Scientist: Which surface does this minibinder cover on its target, a bacterial YCII-related domain-containing protein?

The target sequence is MNDSLPFYLVLAMRTPDFQPEAGVAHQAFLQDLIEQGLLELTGPFTDGSGGAYILRTTDIETATKIAHNDPLHITGSSTLTVHEWRAHRPRAGE

The starting binder is SLAERERREDEELKKAYIKVTDAFLRQYPESKGIVDKIKALVKSPDYAENKDEVLELVMENLGIYN

Here is the predicted structure of the unmutated complex.
């Protein structure tokens, strides 16, 4: 599918200004990314400090533009950082 | 203005609620009851009075946290 594209890990760590409504808008934003085939993985951290998602894009500039459209970023609800990540899934015998 | 900005933000949030609950229903068809309840509240003329209830129902039932 998108195996040739790198992973771009987006960390979204909550600020004191976090707005729960931005979390709802963020989920709608993620649905748009799913429909575009750009979202590899997403989820909250269980301690409530924030969450992360992984984009499959061509470069960090594209990933950063996407992350900056995230309602969590726009509202200041979370501080977002974007990291190119050469991850792999370990398998026995490979 | 502030009132105009707040109205625009409310309309965008309503769209987000519909999109999110539709996606949730597609994944979990058994959730139709709670999804229908949320959507009715979002579409109601009384939405402004119910905004906190809608948010609470969504957070409690759909697990939206990021």
């Amino acid at each position: 599918m998108n195996d040739s594209l790198p992973f771009y890990l987006v960390l979204a760590m909550r600020t004191p200004d976090f707005q729960p409504e931005a979390g709802v808008a963020h989920q709608a934003f993620l649905q748009d990314l799913i429909e575009q085939g750009l979202l590899e993985l997403t989820g909250p951290f269980t301690d409530g400090s924030g969450g992360a998602y992984i984009l499959r894009t061509t470069d960090i500039e594209t990933a950063t533009k996407i992350a900056h459209n995230d309602p969590l970023h726009i509202t200041g609800s979370s501080t977002l950082t974007v990291h190119e990540w050469r991850a792999h899934r370990p398998r026995a015998g490979e | 203005s502030l009132a105009e900005r707040e109205r625009r933000e409310d309309e965008e949030l309503k769209k987000a609620y519909i999109k999110v609950t539709d996606a949730f229903l597609r994944q979990y068809p058994e959730s139709k009851g709670i999804v229908d309840k949320i959507k009715a509240l979002v579409k109601s003329p009384d939405y402004a009075e119910n905004k906190d209830e809608v948010l609470e129902l969504v957070m409690e039932n759909l697990g939206i946290y990021n």

Colleague: It covers one face of a target helix and the strands beside it. The binder's first and third helices rest on that helix, while its C-terminal loop reaches the strands. All structures and effects on binding here are computed rather than measured.

Scientist: What happens with A16→F in the binder's first helix, plus I64→E and Y65→V in its loop?

Colleague: Together they are predicted to destabilize the complex greatly. Originally, A16 grazes the target helix, I64 lies against target G23 and Q27, and Y65 touches target P44 while its backbone hydrogen-bonds to target R14. The candidate has no reliable placement. Crowding by phenylalanine is plausible, but the three effects cannot be separated.

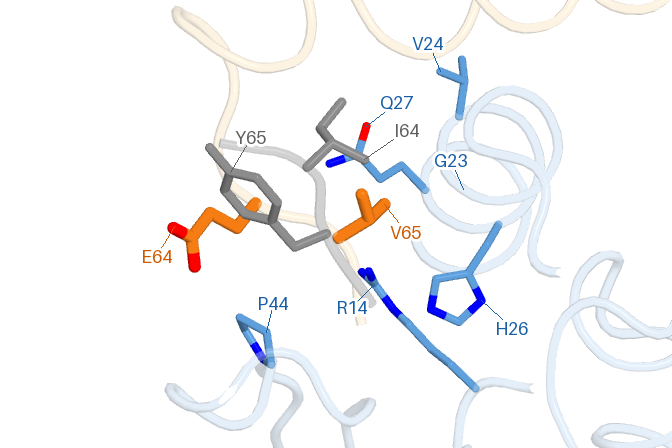
Y65→V and I64→E are shown near target R14, Q27 and P44, with old side chains gray, new ones orange and target residues blue. Each close-up shows one of several predicted models, with close polar atoms joined by dashes; only those that persist from model to model count as bonds in the text.

Scientist: What about Y47→F, in the third helix?

Colleague: It is predicted to destabilize the complex. Neither ring keeps contact with the target, so removing the hydroxyl may act indirectly: binder Y65 loses its backbone bond to target R14, and binder D52 approaches the similarly negative target E21.

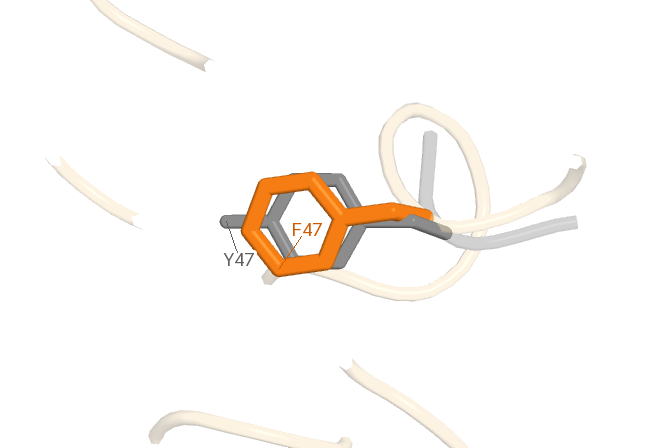
Y47→F is shown with no target residue close enough to draw.

Scientist: And K19→M and V20→N in the first helix, with N66→W at the terminus?

Colleague: A large destabilization is predicted. K19 originally forms a salt bridge with target D32, V20 packs against target Q27 and A28, and N66 hydrogen-bonds to target H26 and T42. The new arrangement is uncertain, but losing a charge, a nonpolar contact or the terminal amide could each matter.

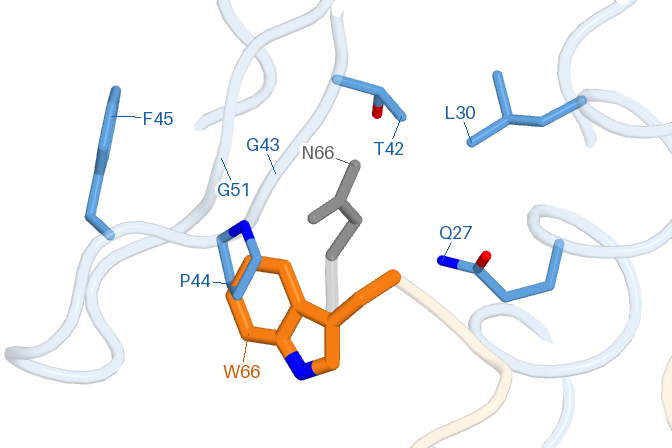
N66→W is overlaid on the earlier pose, near target Q27, L30, T42 and P44.

Scientist: How do K19→R, I64→F and N66→F fare?

Colleague: They are predicted to destabilize the complex. Arginine keeps the salt bridge to target D32 and adds one to E35, but binder F64 makes no lasting contact. F66 trades asparagine's hydrogen bonds for packing against target G23, V24 and Q27, and the backbone bond to target R14 disappears. The loop's losses may outweigh the added charge pairing.

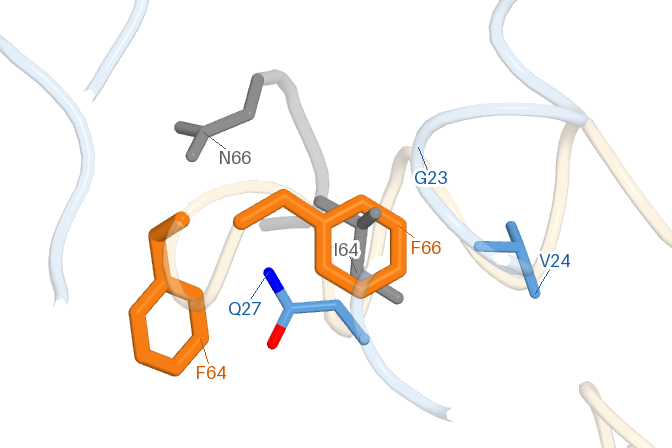
N66→F and I64→F appear near target G23, V24 and Q27, with the old binder overlaid on the new pose.

Scientist: What does I64→S do alone?

Colleague: It is predicted to stabilize the complex, making this candidate the current lead. Isoleucine packs against target G23 and Q27, whereas serine only brushes Q27 and P44. Meanwhile, binder Y65 gains contact with target V24 and Q27, and binder M59 with target P20. A small polar residue may let its neighbors settle closer.

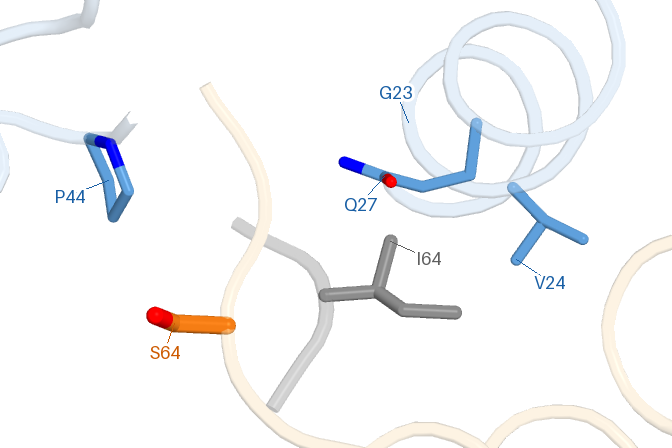
I64→S is shown beside target G23, V24, Q27 and P44.

Scientist: On that lead, what about A16→Q and N66→Q?

Colleague: The pair is predicted to destabilize the complex severely. Binder position 16 shifts from target V24 to A25 and A28, and binder L13 loses target E21 and V24. Q66 keeps hydrogen bonds to target H26 and T42 and adds others, but loses the backbone bond to target R14. The longer side chains may displace the binder despite the extra bonds.

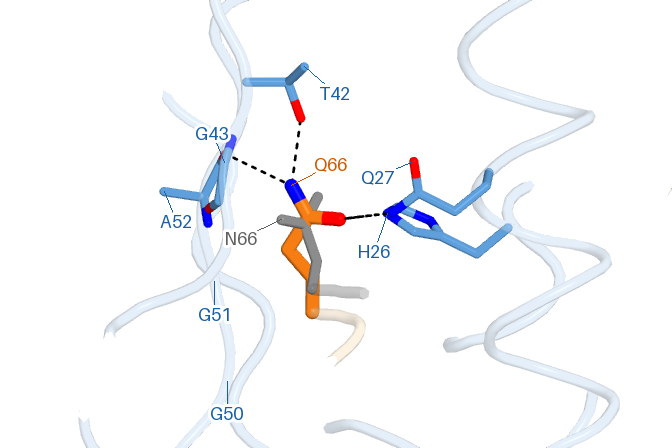
N66→Q is shown among target H26, Q27, T42, G43 and A52.

Scientist: And A16→S with Y65→P?

Colleague: This candidate is predicted to stabilize the complex and becomes the current lead. Serine touches target V24 as alanine does. Proline retains tyrosine's backbone bond to target R14 and its packing against G23 and Q27, though not V24, and binder M59 leaves target P20. Proline may usefully stiffen the loop, but the contacts show no clear gain, and neither mutation earns sole credit.

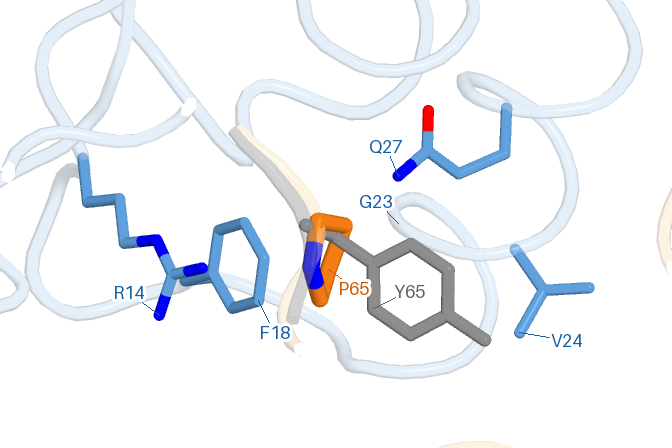
Y65→P is shown near target R14, G23, V24 and Q27.

Scientist: What about L2→A, early in the first helix?

Colleague: Predicted stability is essentially unchanged, so the lead keeps leucine. Neither residue engages the target steadily, and binder K19 loses some packing against target D32 without evident cost.

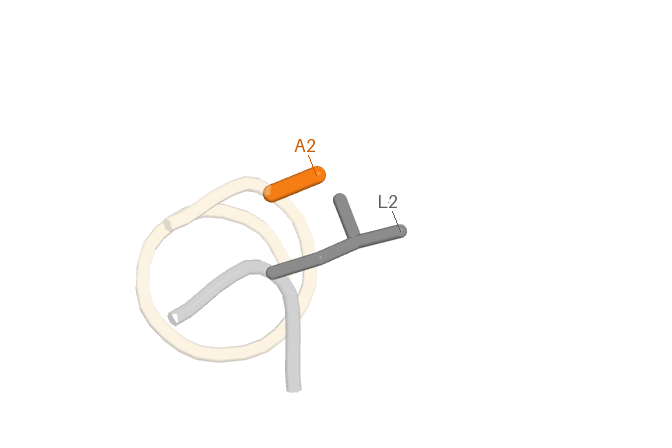
L2→A is shown with no target residue nearby.

Scientist: How about K19→H and A23→G in the first helix, with L55→F in the third?

Colleague: They are predicted to destabilize the complex greatly. Histidine replaces the salt bridge to target D32 with a hydrogen bond, glycine nearly loses alanine's contact with target Q31, and phenylalanine keeps target P20 but trades E21 for V24. Binder V20 also leaves target A28. A new salt bridge from binder R26 to target E35 apparently cannot compensate, and glycine may loosen the helix.

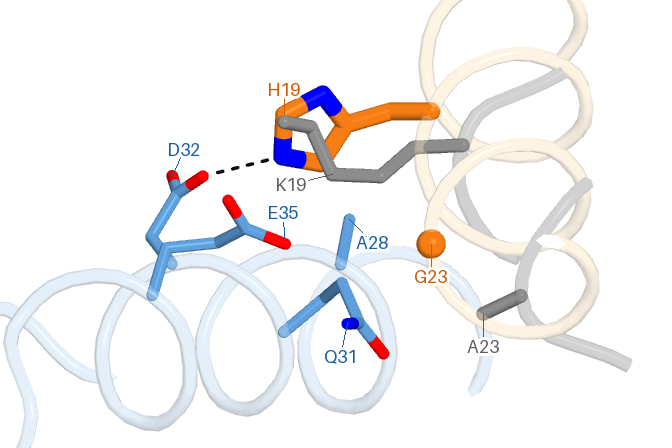
K19→H and A23→G are shown with target A28, Q31, D32 and E35.

Scientist: And A23→E alone?

Colleague: The prediction is a large destabilization. Alanine fits against target Q31, while glutamate leaves the binder without a dependable pose. A longer, negative side chain probably suits neither the space nor the nearby target D32.

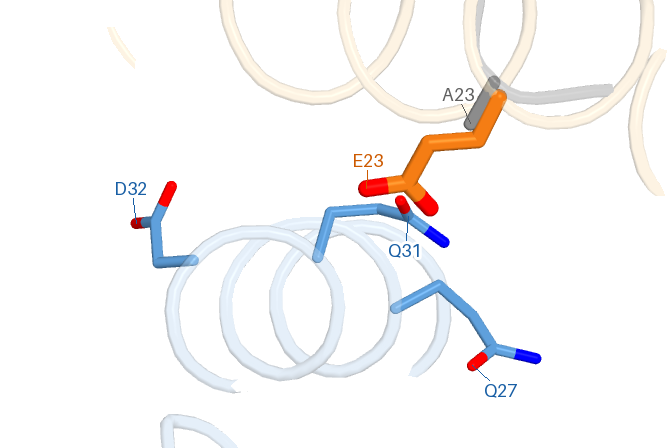
A23→E is overlaid on the earlier pose, beside target Q27, Q31 and D32.

Scientist: What follows from L55→G and N66→T?

Colleague: These are predicted to destabilize the complex severely. L55 covers target P20 and E21, while N66 hydrogen-bonds to target H26, T42 and the G43 backbone. The new contacts are uncertain, but glycine removes the packing side chain, and threonine may be too short to replace the amide.

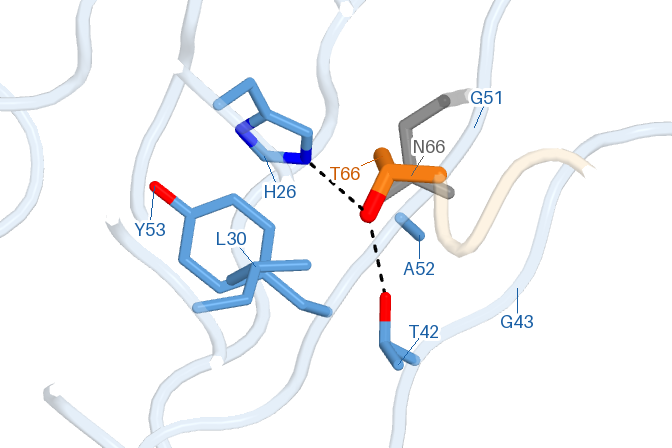
N66→T is shown near target H26, T42, G43 and G51.

Scientist: What about T21→L and L25→V in the first helix, with V58→F in the third?

Colleague: The trio is predicted to stabilize the complex, and all three enter the current lead. Binder positions 21 and 25 have no persistent target contact before or after. Phenylalanine packs against target V24, which valine only skims, although binder D52 also nears the like-charged target E21. Better nonpolar coverage is a plausible cause, but no candidate isolates it.

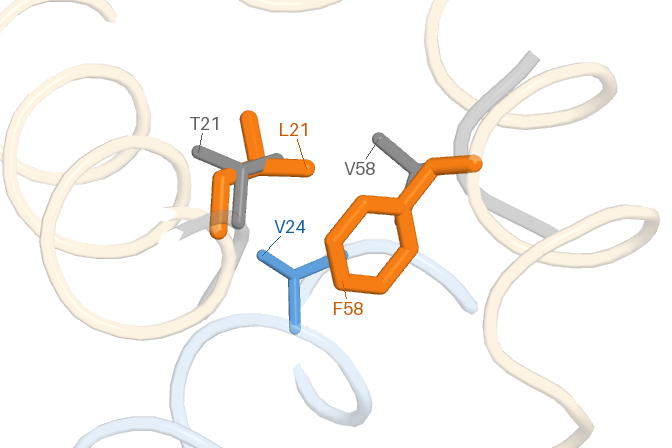
V58→F and T21→L are shown with target V24.

Scientist: What does S16→H do?

Colleague: It is predicted to destabilize the complex greatly. Serine sits against target V24, and with histidine no trustworthy arrangement emerges. The space seems too tight for a ring, consistent with the earlier candidates carrying phenylalanine or glutamine here.

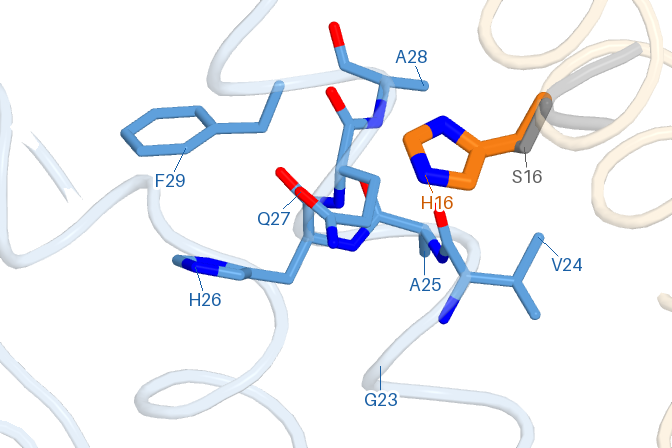
S16→H is overlaid on the earlier pose, near target V24, A25 and A28.

Scientist: And F24→H in the first helix, with P65→N?

Colleague: The complex is predicted to be about as stable as before, so neither is kept. Binder position 24 makes no steady target contact either way. Asparagine preserves proline's contacts and adds hydrogen bonds to target Q27 and the G23 backbone, while binder F58 reaches target Q27. The new bonds may merely replace bonds to water.

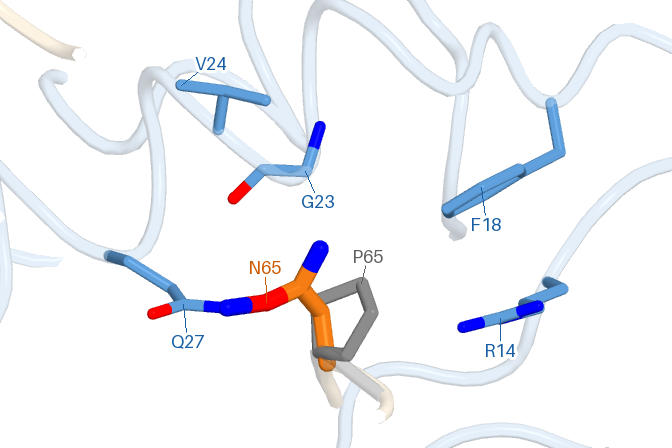
P65→N is shown near target R14, G23 and Q27.

Scientist: How do D10→N, in the first helix, and S64→F fare?

Colleague: A large destabilization is predicted. Binder position 10 stays off the interface. Where serine only brushes target Q27, phenylalanine packs against it and makes a backbone hydrogen bond, but binder P65 loses its contact there. Bulk at 64 may disturb the loop, though the lost charge could contribute.

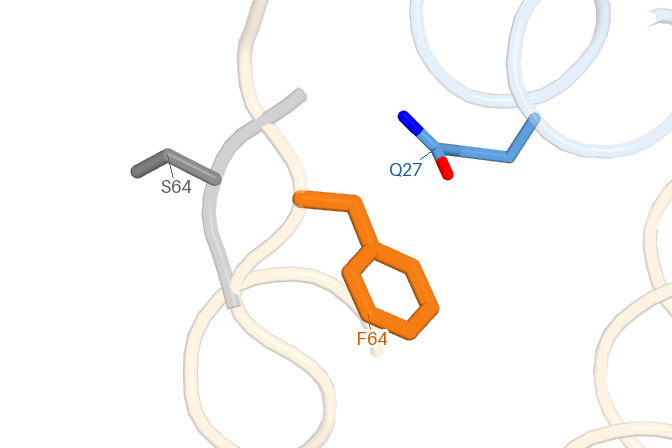
S64→F is shown beside target Q27.

Scientist: What about S16→A with N66→F?

Colleague: This pair is predicted to destabilize the complex. Alanine keeps the contact with target V24. Phenylalanine packs broadly, reaching target P44, Y53 and L72, and makes a backbone bond to target R14, but forfeits the hydrogen bonds to target H26, T42 and G43. That suggests the pocket favors polar pairing, although the alanine may share responsibility.

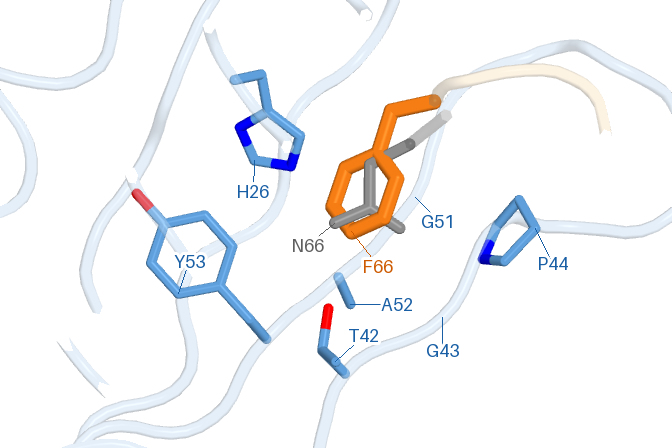
N66→F is shown among target H26, T42, P44 and Y53.

Scientist: And N66→S alone?

Colleague: It is predicted to destabilize the complex. Serine still touches target H26 and G51, and binder F58 gains target Q27, but the hydrogen bonds to target H26, T42 and G43 vanish. Serine probably cannot span the partners that asparagine's amide connects.

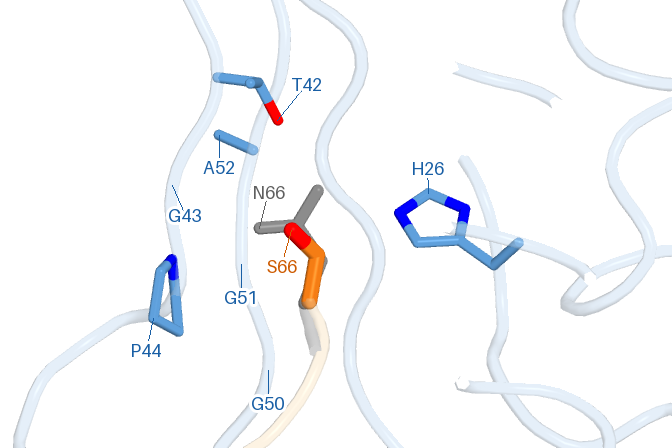
N66→S is shown near target H26, T42, G43 and G51.

Scientist: Which design comes out best overall?

Colleague: The lead carrying A16→S, T21→L, L25→V, V58→F, I64→S and Y65→P, which is predicted to form a far more stable complex than the starting binder.

Its sequence is SLAERERREDEELKKSYIKVLDAFVRQYPESKGIVDKIKALVKSPDYAENKDEVLELFMENLGSPN

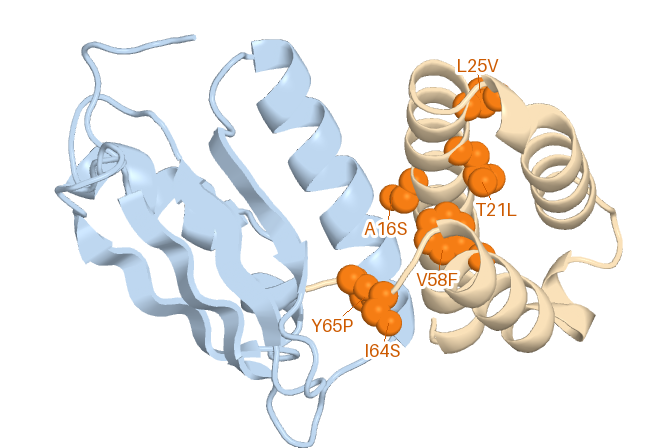
The whole final complex shows the target pale blue, the binder pale orange and side chains that differ from the start as orange spheres.

Scientist: So what does this target want from a binder?

Colleague: The predictions favor nonpolar coverage of the target helix around V24, supplied by binder L13, Y17, V20, L55 and F58, plus a positive side chain at binder 19 facing target D32. They favor small residues at binder 16, 23 and 64. In the binder loop, proline or asparagine at 65 keeps the backbone bond to target R14, and asparagine at 66 links target H26, T42 and G43. They disfavor bulk at binder 16 or 64, glutamate at 23 and replacing the terminal asparagine, though much of that evidence comes from combined mutations.